A tryptophan on one helix of the target, a bacterial DUF4442 domain-containing protein, lies at the centre of the site that this 84-residue minibinder covers with helices and strands.

Target: MIQADKILIKARYSVFYRWLLNIALDRMVPFNKPHGFKVIELEEYRLKTSLPYKRRNFNHIRGLHACGLATLSEFTTGFLLLSALGMKKYRMIMQRLEMNYHYQGKMTATAEFIISKEWIEEKIAKPLQTNDSVVVPCEIKIHDVQGNHLTTGLVYWQFKNWASVKTKT

Starting binder: DATDRLHDEVDDAIANLDDVLTATISARDLDNSALILILQSAGEENIVYADGLEITIIVDAEYDEDDDSYIFTFTFTYEDLDDQ

The predicted pose of the binder on its target:
């Protein structure tokens, strides 16, 4: 069994473990593997990722596919939240995804998501003390490597305590 | 822990901008999680970013039955992010 927590912590400081993390993420989220998402930078409350400008990610006019950019937004927000909260603490499911497309992607694209301990407490931990679930909009922007602003996304993540998932039985 | 030794060797090779690293590790000394991931990635390009560089890593793994060991060959390609 893969010890994901060890790899996740060490990947903040080691190129080797970041390389292993990318491999592990492809296994854990098979839908993402064909797109070649990479964790570029990982900090406790910050994540930067990439979608490579490769044929497998093209639309019909050799621009980055809109759904690839949307999937990168979902991945980047969701993975940082899993990393910051702990992989087993909450059940996380995307409830809604909104994308605005501003500029055509003609080179590798990067997404960055930044949160804080205070943000987690206010938006997730406190509401879950008095509610079975909470839905949190997460804003994320994607730029290409030359700084062009490609997309603005709102990824709505639903959180539940795992105990609350069993309340219907 | 041989996984920690492999980690050190790979990170050192990248810090020196080496093109290739060969490491031989006894099969019994490897962490199973890391071994599974490395073997499953064999021959595939996997990209990491460090120090303003895009680093493409390809690993080849050969099992030496006589020594009960793996011979890993890491190939590194470096690209400056400003050149993208």
């Amino acid at each position: 069994m893969i010890q994901a927590d060890k790899i996740l912590i060490k990947a903040r400081y080691s190129v080797f473990y970041r390389w292993l993390l990318n491999i592990a993420l492809d296994r854990m989220v098979p839908f993402n593997k064909p797109h070649g998402f990479k964790v570029i930078e990982l900090e406790e409350y910050r994540l930067k990722t990439s979608l490579p400008y490769k044929r497998r990610n093209f639309n019909h006019i050799r621009g980055l596919h809109a759904c690839g950019l949307a999937t990168l937004s979902e991945f980047t927000t969701g993975f940082l939240l899993l990393s910051a909260l702990g992989m087993k603490k909450y059940r996380m499911i995307m409830q809604r995804l909104e994308m605005n497309y501003h500029y055509q992607g003609k080179m590798t694209a990067t997404a960055e998501f930044i949160i804080s301990k205070e943000w987690i407490e206010e938006k997730i931990a406190k509401p879950l003390q008095t509610n079975d679930s909470v839905v949190v909009p997460c804003e994320i922007k994607i730029h290409d490597v030359q700084g062009n602003h490609l997309t603005t996304g709102l990824v709505y993540w639903q959180f539940k305590n795992w105990a609350s998932v069993k309340t219907k039985t | 822990d041989a996984t920690d030794r492999l980690h050190d060797e790979v990170d050192d090779a990248i810090a020196n901008l080496d093109d290739v690293l060969t490491a031989t590790i006894s099969a019994r000394d490897l962490d199973n999680s890391a071994l599974i991931l490395i073997l499953q990635s064999a021959g595939e390009e996997n990209i990491v970013y460090a120090d303003g560089l895009e680093i493409t890593i390809i690993v080849d793994a050969e099992y030496d039955e006589d020594d009960d060991s793996y011979i890993f060959t890491f190939t590194f390609t470096y690209e400056d992010l400003d050149d993208q």

All structures and binding effects here are computed, and only experiments could confirm them. Each step changes binder residues in the parent, the best design so far, and is carried forward only where stated.

Step 1. Loop residue Glu44 grazes target Lys33. What does p.Glu44Gln do?

Result: The design ties with the parent in silico. Gln44 makes no lasting contact, suggesting that this charge matters little.

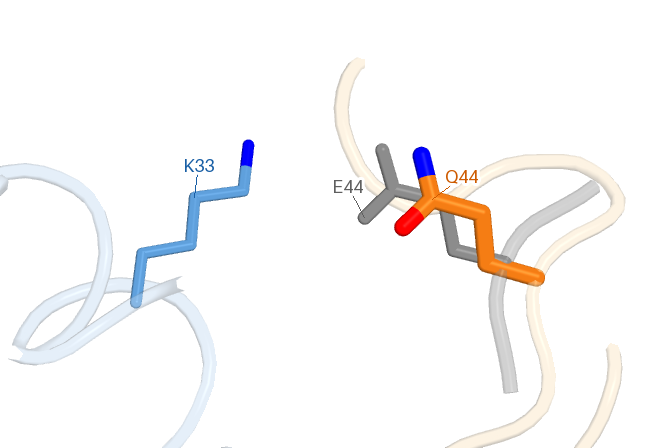
p.Glu44Gln near target Lys33, with the old side chain gray, the new one orange and the target blue. Only one of the repeated predictions is pictured each time, with dashes for its possible hydrogen bonds; the text follows the consensus of the predictions, so the two can differ.

Step 2. Leu37, in helix 2, rests against target Ile23 and Ala24. How does p.Leu37Arg fare?

Result: It is far less likely to bind, by the model. No reliable complex emerges, probably because a charge suits this nonpolar patch poorly.

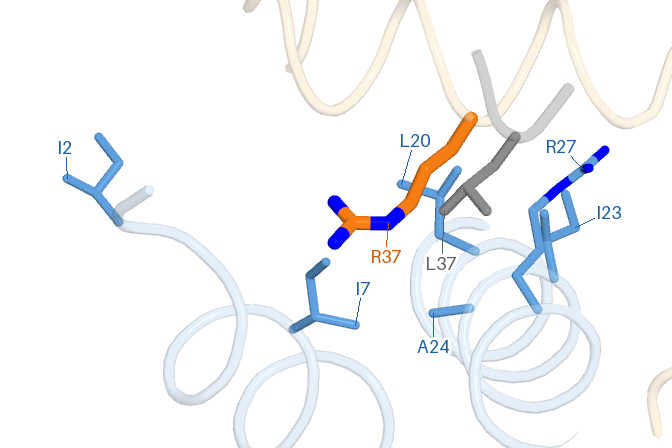
p.Leu37Arg among target Leu20, Ile23, Ala24 and Arg27.

Step 3. Terminal Asp1 pairs with target Lys6, Ser33 (helix 2) skims the target's N-terminus, and Asn46 (strand 2) touches target Trp19 and Ile23. What follows from p.Asp1Ala, p.Ser33Thr and p.Asn46Ser?

Result: The modelled interface holds level. The salt bridge goes, Thr33 stays peripheral, and Ser46 hydrogen-bonds to target Trp19, perhaps compensating.

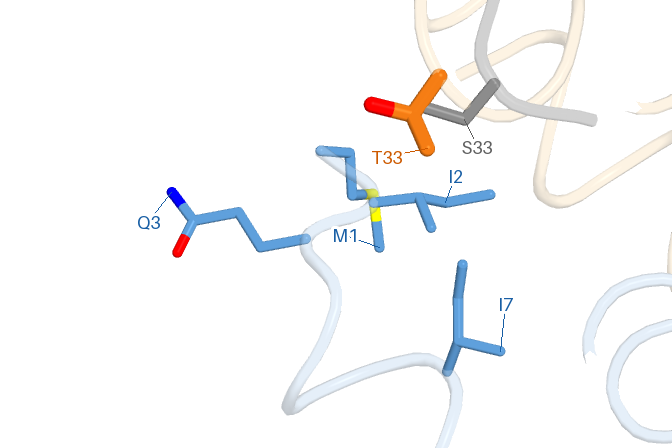
p.Ser33Thr near target Ile2 and Ile7.

Step 4. Asp4 (helix 1) pairs with target Lys10, Ser41 (helix 2) meets target Ile23, and terminal Gln84 touches target Val145. What of p.Asp4Ile, p.Ser41Glu and p.Gln84His?

Result: Together they are expected to hurt. Glu41 gains salt bridges to target Arg27 and Lys33, but positions 4 and 84 disengage and Leu37 leaves target Ala24, apparently a greater loss.

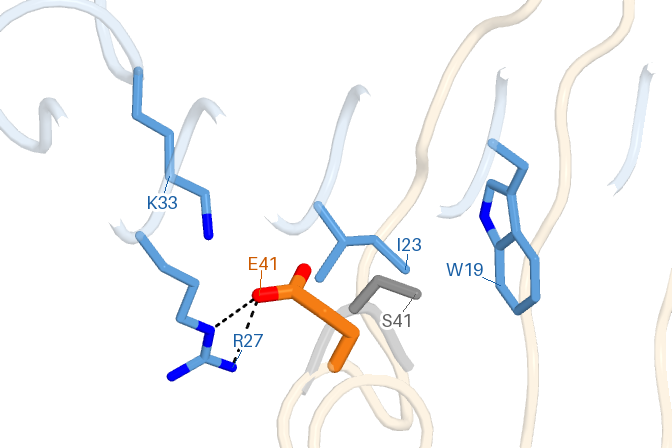
p.Ser41Glu with target Ile23, Arg27 and Lys33.

Step 5. Ile38 (helix 2) contacts target Phe16 and Trp19, Glu44 grazes target Lys33, and Tyr49 (strand 2) lies against target Lys38 and Ile40. How do p.Ile38Val, p.Glu44Arg and p.Tyr49Gln perform?

Result: The variant underperforms badly in silico and cannot be placed with confidence. Lost nonpolar surface or charge repulsion could be responsible, but the changes are not separable.

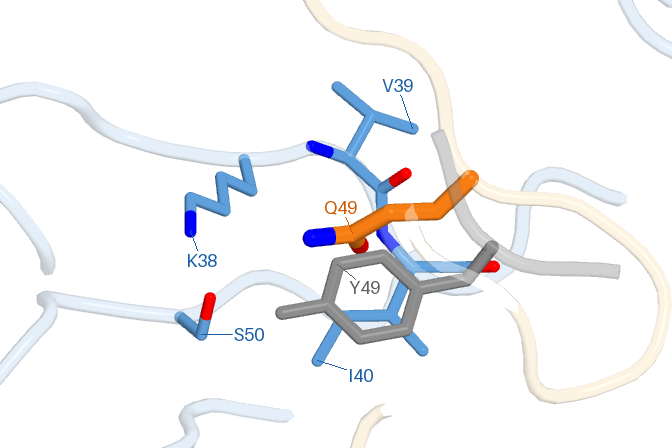
p.Tyr49Gln beside target Lys38 and Ile40.

Step 6. Tyr49 also hydrogen-bonds through its backbone to target Arg18. Does p.Tyr49Ile alone matter?

Result: It is expected to be neutral. Ile49 keeps the same contacts, so the aromatic ring seems dispensable.

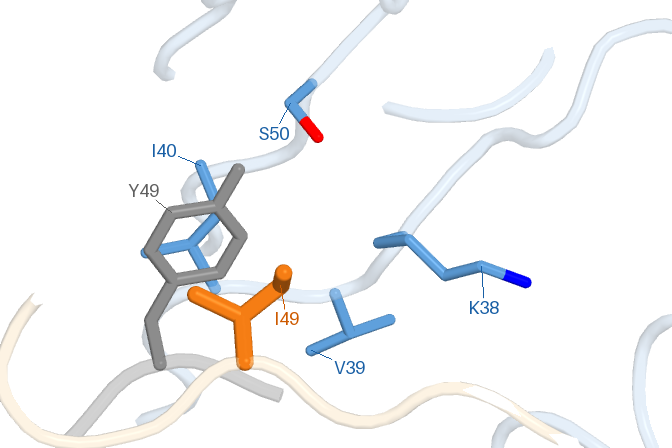
p.Tyr49Ile beside target Lys38 and Ile40.

Step 7. Gln40 (helix 2) hydrogen-bonds to target Arg27, Glu44 is peripheral, and Asn46 touches target Trp19 and Ile23. What do p.Gln40Arg, p.Glu44Asp and p.Asn46Met bring?

Result: Binding is about as likely, by the model. Asp44 is disengaged, while Met46 adds contact with target Asn22, possibly offsetting repulsion between Arg40 and target Arg27.

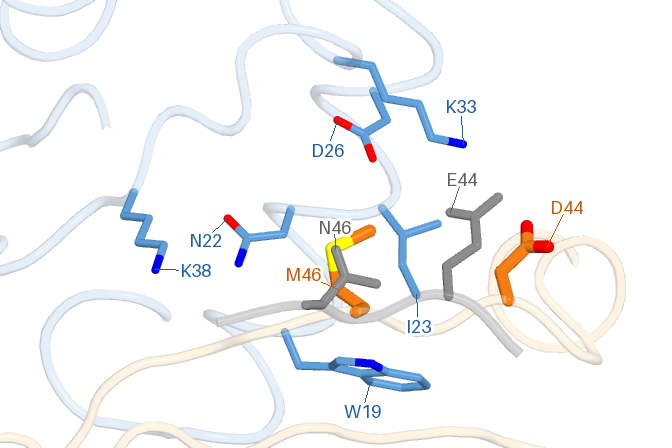
p.Asn46Met and p.Glu44Asp with target Trp19, Asn22, Ile23 and Lys33.

Step 8. What happens when p.Asn46Gln lengthens the amide beside target Trp19 and Ile23?

Result: This design outperforms in silico and becomes the parent. The extra carbon apparently lets Gln46 reach target Asn22 and hydrogen-bond to target Asp26. Binder Glu54 also gains a salt bridge to target Lys38.

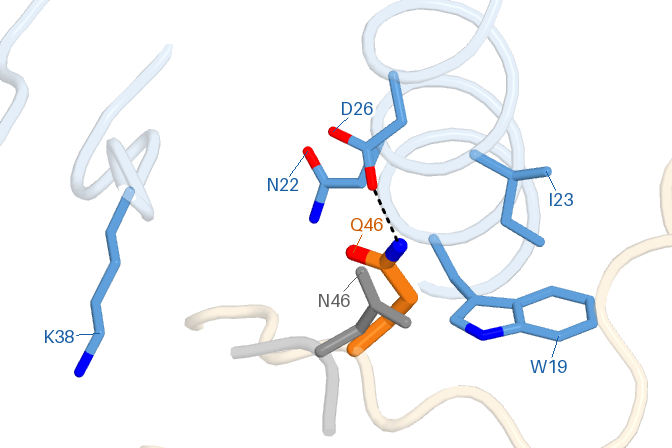
p.Asn46Gln with target Trp19, Asn22, Ile23 and Asp26.

Step 9. Asp11 (helix 1) hydrogen-bonds to target Ser14 and the backbone of target Phe16, Gln40's backbone to target Arg27, and Gln46 to target Asp26. How do p.Asp11Lys, p.Gln40Trp and p.Gln46Asn fare?

Result: The modelled interface deteriorates sharply. Trp40 meets target Ile2 and Arg27, but Asn46 retains only target Trp19, and Lys11 loses its contacts. Lysine cannot accept hydrogen bonds as aspartate does, which may contribute.

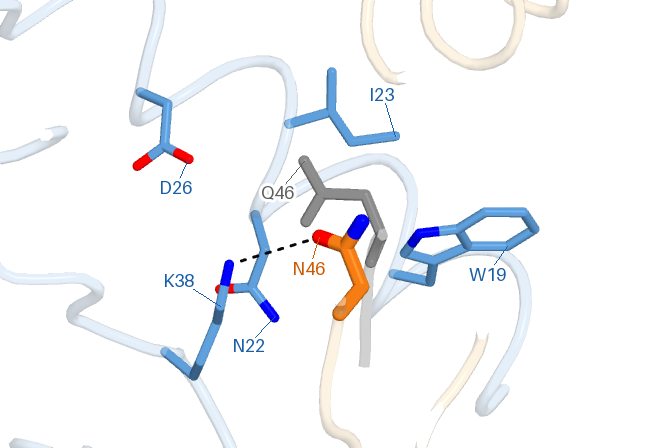
p.Gln46Asn with target Trp19, Asn22 and Asp26.

Step 10. Val10 (helix 1) and Ile38 both touch target Phe16, beside Asp11's hydrogen bonds. What comes of p.Val10Ile, p.Asp11Leu and p.Ile38Arg?

Result: Binding becomes much less likely, by the model, with no dependable arrangement. Lost hydrogen bonds and a charge among aromatic rings are both plausible causes.

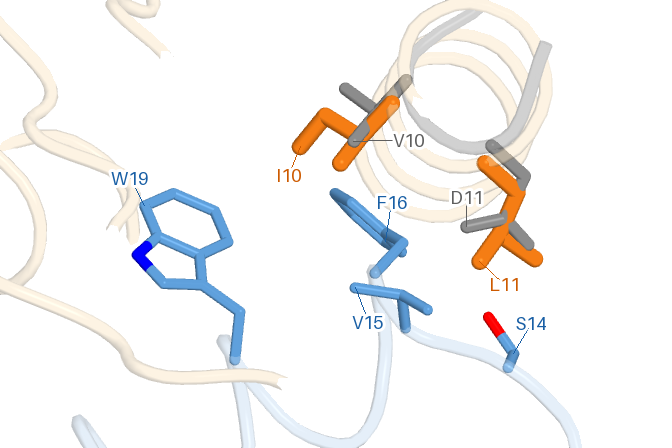
p.Asp11Leu and p.Val10Ile, overlaid on the parent's pose, near target Ser14, Val15 and Phe16.

Step 11. Val48 (strand 2) nestles among target Val15, Arg18 and Trp19. What is the effect of p.Val48Tyr?

Result: It is expected to hurt severely. The binder finds no convincing placement, probably because the ring is too large for this niche.

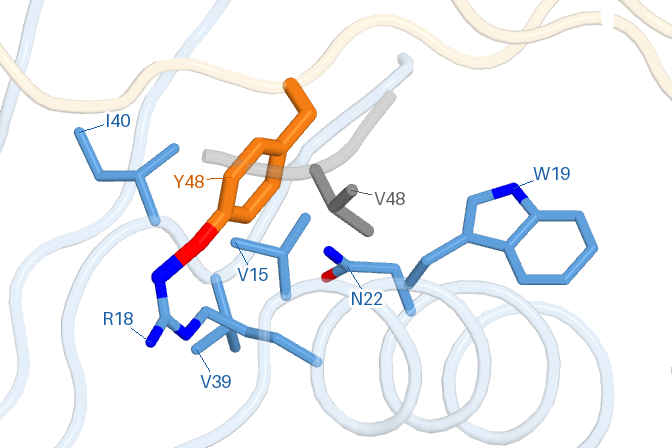
p.Val48Tyr among target Val15, Arg18 and Trp19.

Step 12. His7 (helix 1) hydrogen-bonds to target Ser14 and leans on target Phe16 and Tyr17. How does p.His7Ala compare?

Result: The modelled interface improves, and the change is kept. Ala7 still touches both rings. Binder Thr3 and Asp4 now reach target Tyr17, and Asp4 pairs with target Lys6, although Gln46 lets go of target Asn22 and Asp26. The smaller residue may let helix 1 settle better.

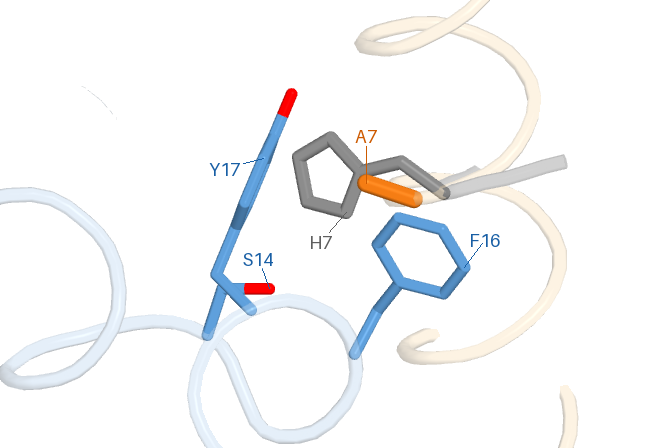
p.His7Ala with target Ser14, Phe16 and Tyr17.

Step 13. Thr3 (helix 1) rests on target Tyr17. Does p.Thr3Ser make a difference?

Result: It roughly matches the parent in silico. Ser3 hydrogen-bonds to target Lys6 and Tyr17, but Leu37 loses target Ile23 and Gln40 loses target Arg27, so the effects may cancel.

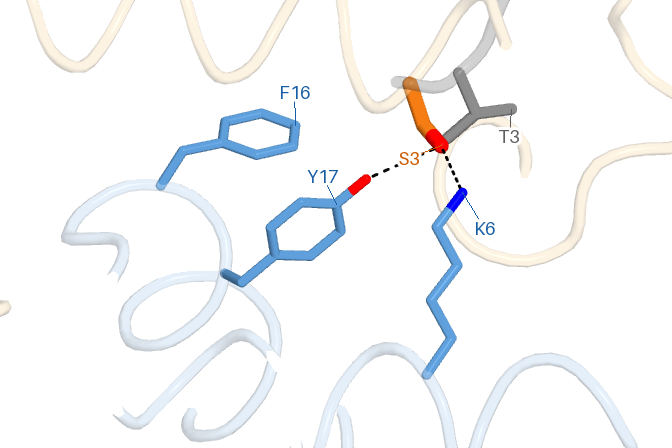
p.Thr3Ser near target Lys6 and Tyr17.

Step 14. In helix 2, Ala34 brushes target Leu20 and Ser41 meets target Ile23, while the backbone of Ile47 (strand 2) bonds to target Asn22. What about p.Ala34Val, p.Ser41Val and p.Ile47Ser?

Result: They are expected to help, and all are carried forward. Val34 sits against target Leu20, and Val41 against target Trp19 and Ile23. Ser47 loses the backbone bond and Ile38 its aromatic contacts. The new nonpolar contacts plausibly outweigh this, though no single change can be credited.

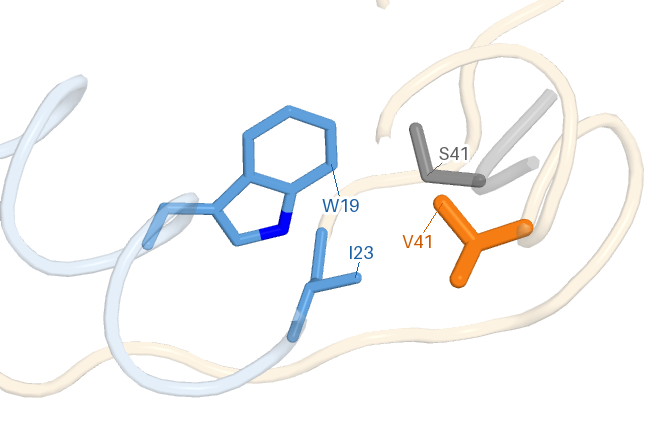
p.Ser41Val with target Trp19 and Ile23.

Step 15. Asp4 bonds to target Lys6, Lys10 and Tyr17, while Val41 and Gln46 flank target Trp19 and Ile23. How do p.Asp4Phe, p.Val41Leu and p.Gln46Phe perform?

Result: In silico, the design underperforms by a wide margin. Phe46 adds target Asn22 and Asp26, but Phe4 forfeits the polar bonds and Leu41 loses target Trp19. Bulk seems a poor substitute for these interactions.

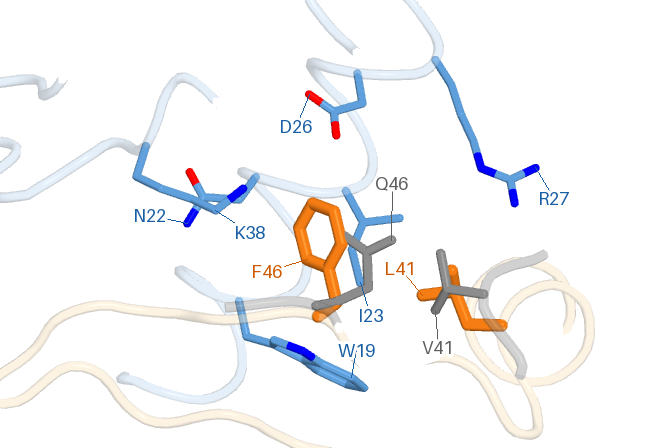
p.Gln46Phe and p.Val41Leu with target Trp19, Asn22, Ile23 and Asp26.

Step 16. Asp11 bonds to target Ser14 and the backbone of target Val15 and Phe16, while Val41 and Val48 border target Trp19. What follows from p.Asp11Gln, p.Val41Ser and p.Val48Leu?

Result: The modelled interface deteriorates greatly. Gln11 keeps only the bond to target Val15, Ser41 loses target Trp19, and Leu48 loses target Arg18. Each loss could contribute.

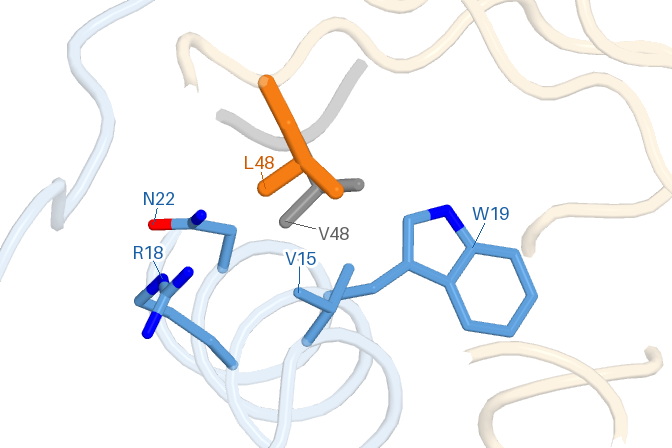
p.Val48Leu among target Val15, Arg18 and Trp19.

Step 17. Ile36 (helix 2) skims target Arg27, Gln40 hydrogen-bonds to it, and Ala50 (strand 2) touches target Val15. What do p.Ile36Glu, p.Gln40Asp and p.Ala50Asp do?

Result: The variant is more likely to bind, by the model, and becomes the parent. Glu36 and Asp40 only graze target Arg27. Asp50 keeps target Val15 and forms a salt bridge with target Arg18, a likely contributor that is not tested alone.

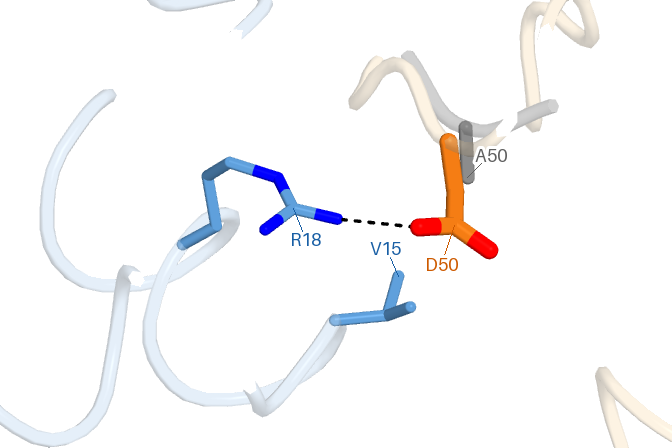
p.Ala50Asp with target Val15 and Arg18.

Step 18. Ala7 touches target Phe16 and Tyr17, and Val41 and Gln46 contact target Trp19. How do p.Ala7Glu, p.Val41Ser and p.Gln46Asn fare?

Result: The combination underperforms in silico. Glu7 bonds to target Lys10 and Ser14, and Asn46 adds target Ile23. However, Ser41 loses target Trp19, Asp1 and Asp4 lose target Lys6, and Thr3 loses target Tyr17. A larger residue at position 7 may again displace helix 1.

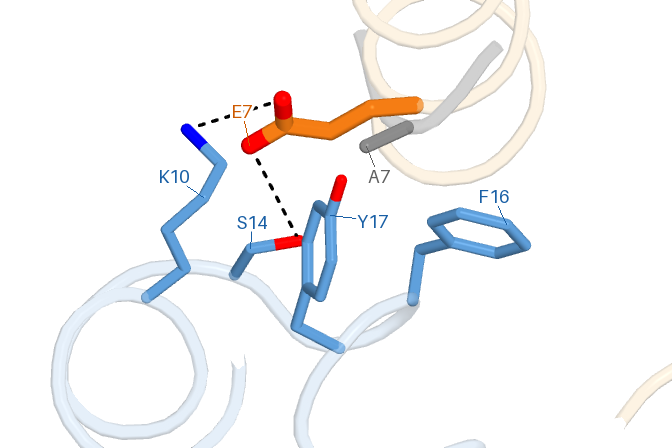
p.Ala7Glu with target Lys10, Ser14, Phe16 and Tyr17.

The best design comes from step 17 and far outperforms the start in silico. It carries p.His7Ala, p.Ala34Val, p.Ile36Glu, p.Gln40Asp, p.Ser41Val, p.Asn46Gln, p.Ile47Ser and p.Ala50Asp.

Final binder: DATDRLADEVDDAIANLDDVLTATISARDLDNSVLELILDVAGEEQSVYDDGLEITIIVDAEYDEDDDSYIFTFTFTYEDLDDQ

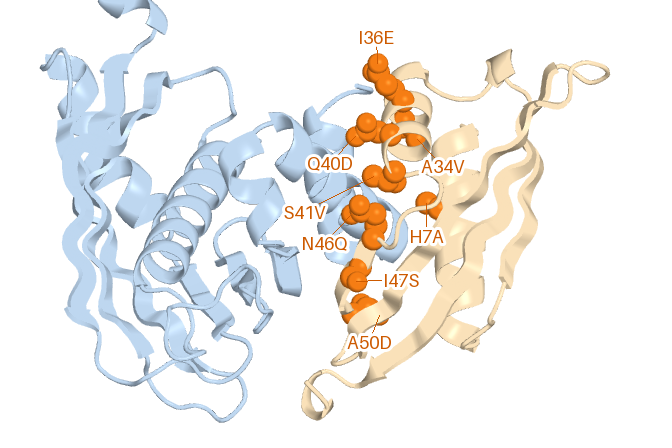
The final complex, with the target pale blue, the binder pale orange and side chains that differ from the start as orange spheres.

The predictions favor a closely fitted, mostly nonpolar cradle for target Trp19, formed by binder Val41, Val48, Ile57, Val59 and Phe74, with Gln46 alongside. Binder Val34 and Leu37 extend it over target Leu20, Ile23 and Ala24, while Leu6, Val10 and a small residue at position 7 cover target Phe16. Binder position 49 accepts tyrosine or isoleucine.

Around this core, they favor well-placed acids: Asp4 by target Lys6 and Lys10, Asp11 at the start of the target helix following Ser14, and Asp50 by target Arg18. They disfavor arginine at binder position 37 and a bulky ring at 48. Replacing Asp4, Asp11 or Val41 also looks risky, though that evidence comes only from combined changes. New salt bridges do not guarantee better predicted binding when existing contacts are lost along the way.